# Tuning a minibinder against a HicB-like antitoxin

The target is a bacterial protein containing a HicB-like antitoxin domain, of the kind found in toxin-antitoxin systems.

Target sequence: MTKNVKDYYVYPAIFRFDSDSILVTFPDLPGCVTSGKNQEEALKMARDVLGGFLSIMEEDNDLIPSPTQITDVPIINNNEYILLVDVRMPPYRMNDNVKLKKKTLTIPDWLDKEAINKNINQSKLLTEALKETLGLNNNTHTP

The starting binder, a helical protein of 75 residues: SEEELEELLAFAALFGDQKENRRVAQEILRQVRKKDKRIIAKALKNLLRYMDRRGYEGTEEFWEYADRLEEAGNQ

Computed backbone of the complex, before any changes:
């Protein structure tokens, strides 16, 4: 049985080593960018963003570009290295297709600054608060 | 150009408190300079959907920029 669906991808990535972080970009996938504090985290994040980005392109029926051969990636600066990054797709396809709605909200400036200082994920907090108010908890519930 | 520099500076000011978002924003701004705005707007929205799914904070200004970039590319 032959299928057209790909469950495994390999793309070249450019790892740019800065003094306190590593930026990862994919020359074949504009906008597919992430970073890590060290090489272990950068590789982990690179695989994750690749799988997540490709899964979103699959959801939208976008044309997924063929990967450039690692030997054809253009000359880079002395702090950049080209590595192959692979990913298995099924874990990234198992998420619910939850559409997210962008909301513009106004809150007191001092509260926003305190929330940022504490690294609070305000979108997650709002979502959880709305679920609780509506009686829609993270377990099974009915309208 | 001066417009590109002003746009890069405006982005940096919007994201100055979040290192990882700031670095990603700077790279996206670099790519916008080199690519068709409609293509980059789509790519940026894909990245923002990924970041939101992973619970990244500070993406709201990027969504606003992506909307403006998409609108500019449709003209």

The target site combines a strand surface (Leu23 to Thr25 and Val33 to Ser35), a loop at Pro30 and Gly31, and a helix. That helix mixes nonpolar residues such as Val49, Phe53 and Ile56 with the acidic Asp48, Glu59 and Asp60, and Asp62 lies just beyond it.

Every structure and every statement about binding here comes from computational prediction, not measurement. Each mutant carries replacements in the binder and is compared with the template, meaning the best design so far.

## 1. A43R

Ala43, in the binder's third helix, rests against target Pro30. With arginine there, the modelled interaction gets weaker. Arg43 keeps the proline contact, reaches target Phe53 and forms a salt bridge with Asp62. Added contacts are no guarantee of improvement: a long, charged side chain may cost more to accommodate here than it returns.

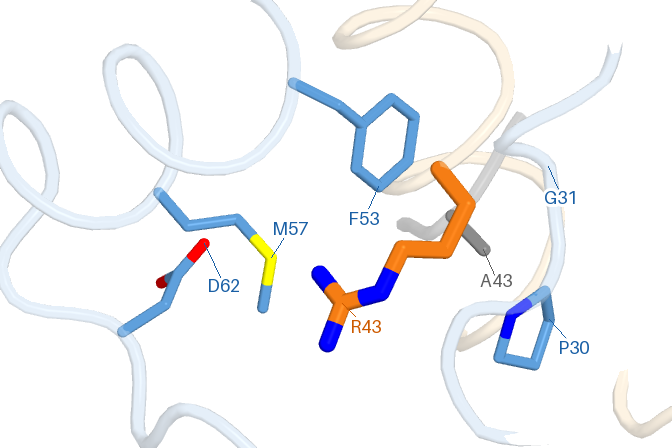
A43R near target Pro30, Phe53 and Asp62, with the old side chain gray, the new one orange and target residues blue. These views use one predicted model apiece and draw its polar contacts as dashes; the discussion ignores those that don't recur across predictions.

## 2. L8E

Leu8, in the first helix, has no consistent contact with the target. Replacing it leaves the modelled interaction about the same. Glu8 makes no contact either, but the binder repositions. Its Arg38 pairs with target Asp62 and its Lys42 meets Phe53 and Met57, while its Asn46 and Arg49 leave Ile56 and Arg49 loses Glu59. These changes may roughly cancel, and the replacement is not kept.

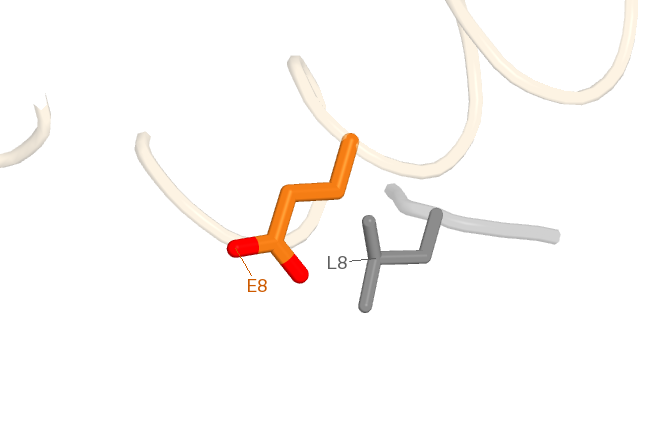
L8E, with no target residue close enough to draw.

## 3. E27M + L47V + R49T

Binder Glu27, in the second helix, lies across target Leu23, Thr25 and Val33. In the third helix, Leu47 touches target Gly31, and Arg49 leans on Ile56 while forming salt bridges with Glu59 and Asp60. The combination is computed to be highly unfavorable, yielding no reliable binding arrangement. Threonine lacks arginine's reach and charge, a plausible cause, but the three effects cannot be separated.

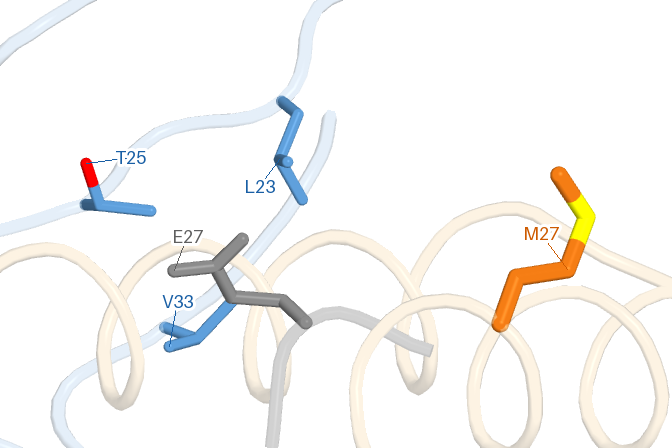
E27M, with the mutant laid onto the template's pose beside target Leu23, Thr25 and Val33.

## 4. A43K

Lysine takes the place of Ala43, the small binder residue against target Pro30. The modelled interaction becomes weaker. Lys43 touches Pro30 and Phe53 but forms no salt bridge. Together with the arginine result, this suggests that long, positive side chains suit the spot poorly.

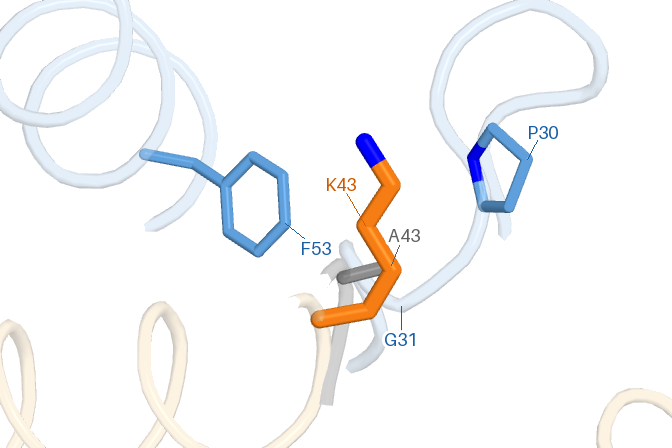
A43K beside target Pro30, Gly31 and Phe53.

## 5. E57R

Glu57 sits in a binder loop without any lasting target contact. Reversing its charge is computed to be roughly neutral. Arg57 finds no steady partner either, though the binder moves and trades the same contacts as in mutant 2. The template is unchanged.

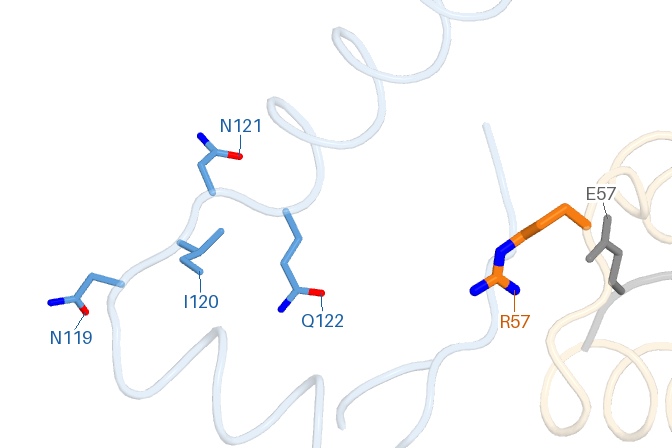
E57R with target Asn119, Ile120, Asn121 and Gln122.

## 6. Q31L

Gln31, in the binder's second helix, hydrogen-bonds to the backbone of target Gly31. With leucine, the modelled interaction hardly changes. Leu31 cannot make that bond and has no regular contact. As the binder resettles, its Arg23 loses target Asp20, its Glu27 leaves Thr25, and its Glu20 moves away from the like-charged Glu41. The hydrogen bond appears dispensable.

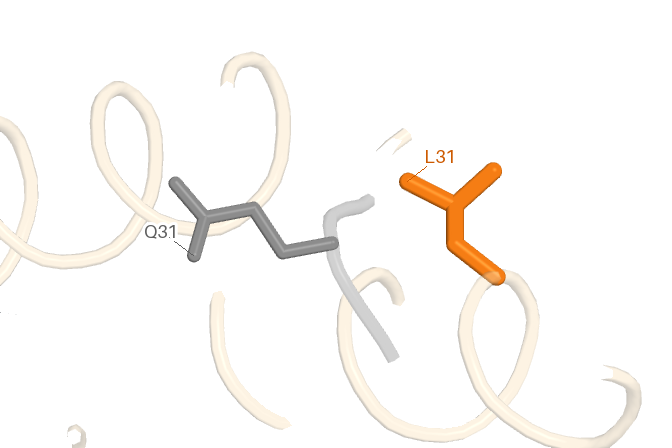
Q31L, with the old binder laid onto the new pose and no target residue near enough to show.

## 7. E20K

Binder Glu20, also in the second helix, lies close to target Glu41, where their negative charges should repel. The switch to lysine is computed to be neither favorable nor unfavorable. Lys20 does form a salt bridge with Glu41, but such pairs can be worth little when exposed to water, which may be the case here.

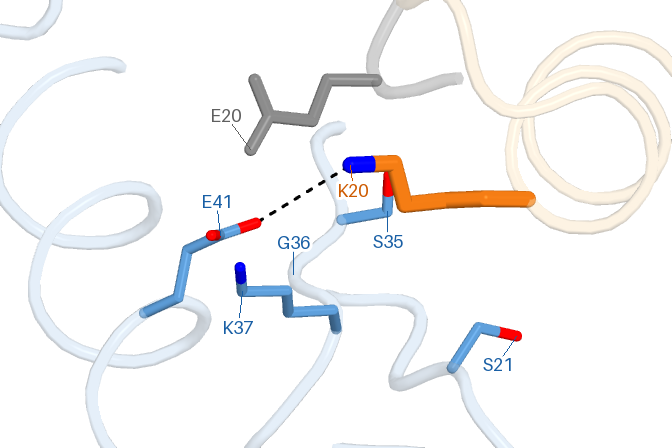
E20K near target Ser35, Lys37 and Glu41, with the old binder laid onto the new pose.

## 8. E27R

This replacement concerns only binder Glu27, which covers target Leu23, Thr25 and Val33. The modelled interaction stays about level. Arg27 has no stable contact, and in the altered pose binder Arg23 loses its links to target Asp20 and Ser21, while binder Glu20 leaves Glu41. These second-helix contacts seem easy to give up, though the starting design remains the template.

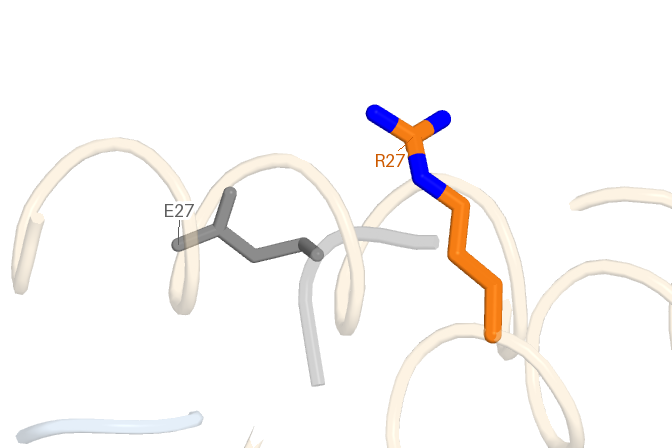
E27R, with the old binder laid onto the new pose and no target residue within drawing range.

## 9. E27K + I39K + L69I

Of these binder residues, only Glu27 regularly touches the target, at Leu23, Thr25 and Val33. Ile39 is in the third helix and Leu69 in the fourth. The modelled interaction gets stronger, and this mutant becomes the template.

None of the new side chains holds a target contact. The binder moves, shedding the contacts lost in mutant 8 and bringing its Leu47 against target Val33. That nonpolar pairing may help, but no single replacement can take the credit.

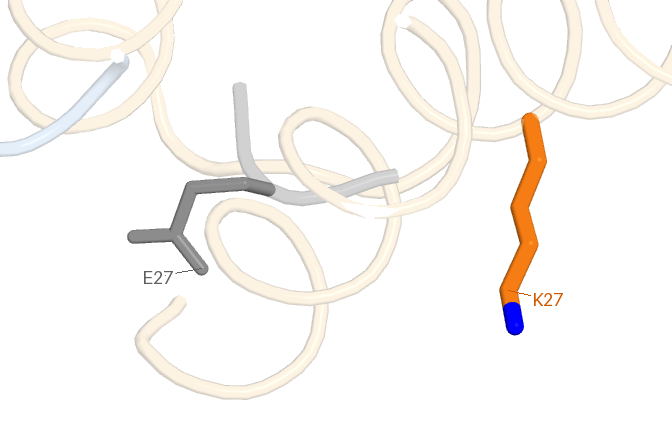
E27K, with the old binder laid onto the new pose and no target residue close enough to appear.

## 10. F15K + L47Y + D52E

Binder Phe15, in the first helix, only grazes target Ser35, Leu47 sits against Val33, and Asp52 has no regular partner. Here the modelled interaction becomes far weaker, and the binder cannot be placed with confidence. Tyrosine may be too bulky beside Val33, or lysine a poor substitute for a nonpolar ring, but neither is tested alone.

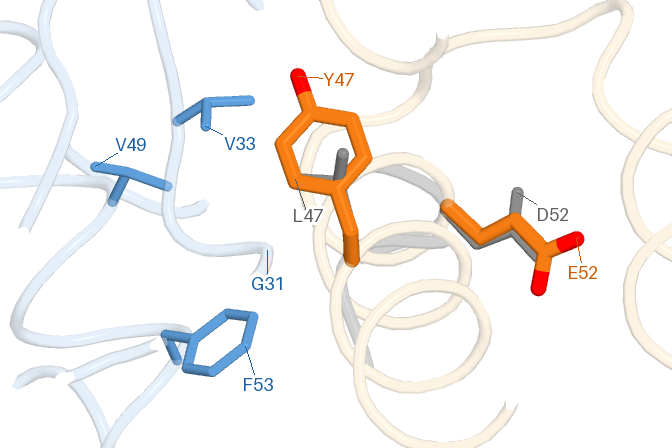
L47Y and D52E with target Gly31, Val33, Val49 and Phe53.

## 11. R49L + R53V + R54H

These three binder arginines face the target helix. Arg49 and Arg53 lie against Ile56 and pair with Glu59, Arg49 also reaches Asp60, and Arg54 pairs with Asp48. Replacing them together is computed to be very unfavorable, and no dependable pose emerges. Leucine and valine are uncharged, and histidine is shorter than arginine and usually neutral, so the acidic patch probably loses its partners.

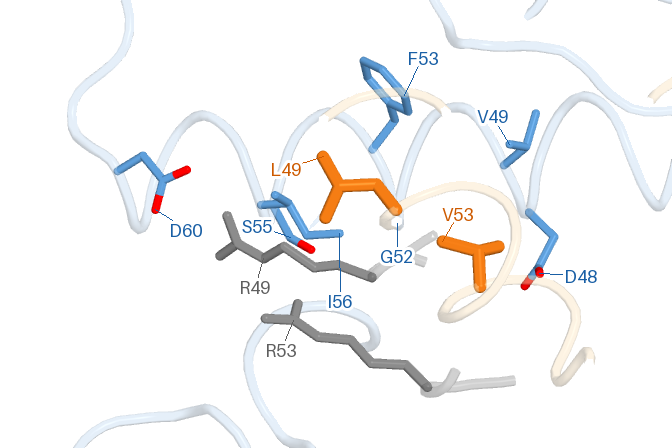
R49L and R53V, with the mutant laid onto the template's pose near target Asp48, Ile56 and Asp60.

## 12. D36E

Asp36, in the binder's third helix, makes no sustained contact with the target. Lengthening it by one carbon weakens the modelled interaction. Glu36 also stays out of contact, and although the binder changes position, the contacts do not explain the loss.

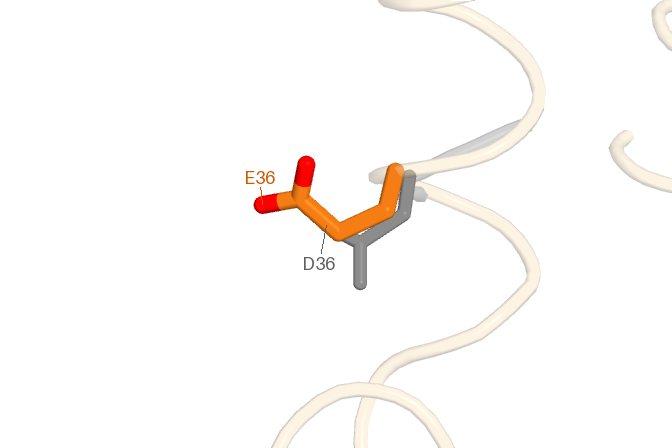
D36E, with no target residue near enough to include.

## 13. L8E

L8E returns, now on the template carrying E27K + I39K + L69I, where Leu8 still has no regular target contact. The modelled interaction gets much stronger, making this the new template.

Glu8 has no target partner, so contacts offer no explanation. It might act indirectly, by changing how the first helix sits within the binder. The contrast with mutant 2 shows how much a replacement can depend on the surrounding sequence.

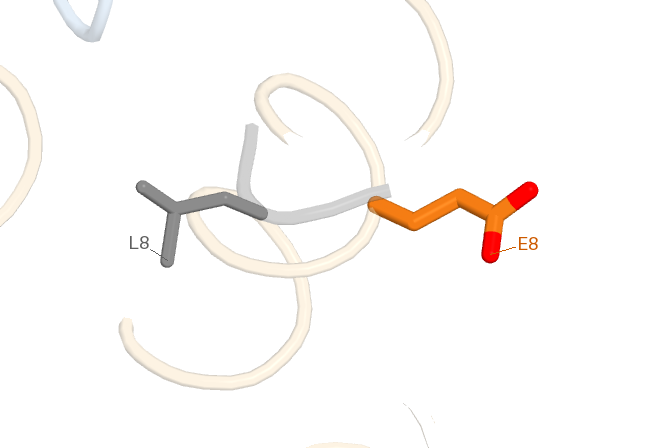
L8E on the updated template, with no target residue close enough to draw.

## 14. N46S + R49F + R54H

Binder Asn46 nestles against target Phe53 and Ile56. Arg49 engages Ile56, Glu59 and Asp60, and Arg54 pairs with Asp48. A much weaker modelled interaction results, with no trustworthy placement of the binder. Phenylalanine might still cover Ile56 but cannot form salt bridges. Lost charge pairing is again a likely cause, and the smaller serine may contribute.

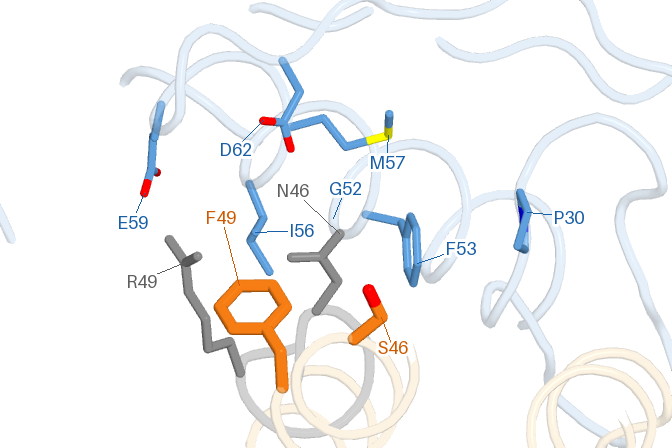
R49F and N46S, with the mutant laid onto the template's pose near target Phe53, Ile56 and Glu59.

## 15. A43N

Binder Ala43, still against target Pro30, becomes asparagine. This is computed to be favorable, and the mutant takes over as the template. Asn43 keeps the proline contact, while in the first helix Ala10 gains target Gly31 and Glu6 leaves Pro30. A compact, uncharged side chain may fit this loop better than arginine or lysine, although those were tried on the starting design.

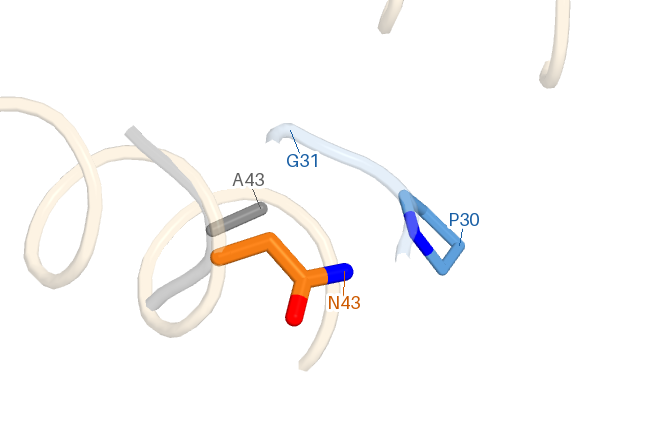
A43N beside target Pro30 and Gly31.

## 16. N43F

Phenylalanine replaces binder Asn43, the residue now touching target Pro30. The modelled interaction gets far weaker. Phe43 still meets the proline, but the binder is displaced and its Ala10 loses target Gly31. As with arginine and lysine, the likely problem is too much bulk beside the loop.

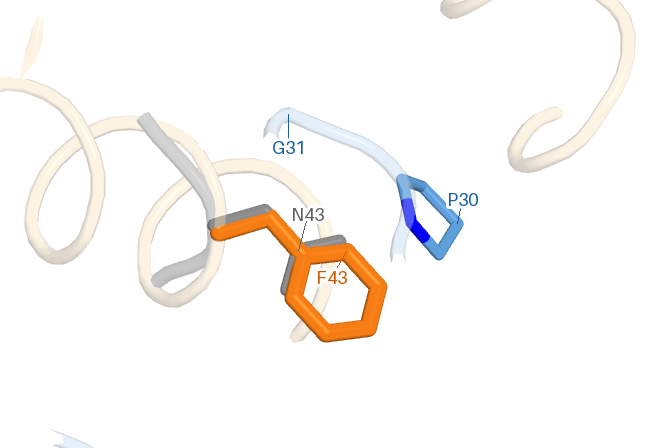
N43F beside target Pro30 and Gly31.

## What the predictions favor

The best design is mutant 15, carrying L8E + E27K + I39K + A43N + L69I. Its modelled interaction is far stronger than the starting design's, and its interface is predicted with confidence.

Final sequence: SEEELEEELAFAALFGDQKENRRVAQKILRQVRKKDKRKIAKNLKNLLRYMDRRGYEGTEEFWEYADRIEEAGNQ

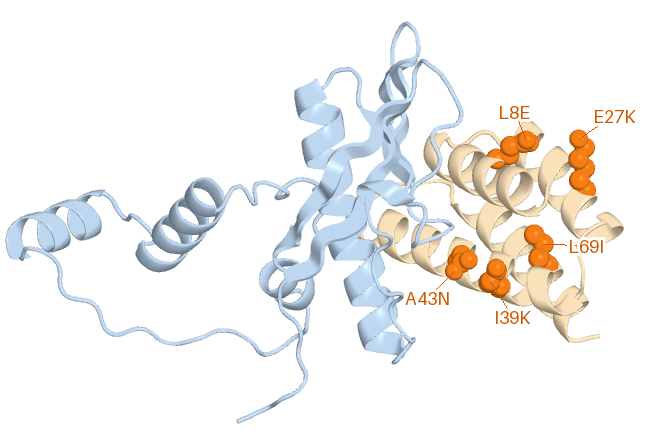
The final complex, with the target pale blue, the binder pale orange and side chains that differ from the start as orange spheres.

Against the target helix, the predictions favor long, positive side chains. Binder Lys42 pairs with target Asp60 and Asp62, Arg49 with Glu59 and Asp60, Arg53 with Glu59, and Arg54 with Asp48, while Arg54 also makes a backbone hydrogen bond with target His141. Among these charges, binder Asn46 sits against target Phe53 and Ile56. The ring of binder Tyr50 covers target Val49 and Gly52, and the same residue hydrogen-bonds to Asp48.

On the target strands, the favored design offers mostly nonpolar side chains, supplied largely by its first helix where the starting design used its second. Binder Ala10, Phe11, Leu14 and Phe15 together cover target Leu23, Thr25, Gly31 and Val33 to Ser35, helped by binder Glu7 at Thr25 and Leu47 at Val33.

Beside target Pro30, the predictions favor compact, neutral asparagine at binder position 43 and disfavor arginine, lysine and phenylalanine. Away from the interface, they favor glutamate at binder position 8 in the improved background, and aspartate over glutamate at 36. They also argue against stripping the third helix of its arginines or changing Leu47, though that evidence comes only from combined replacements.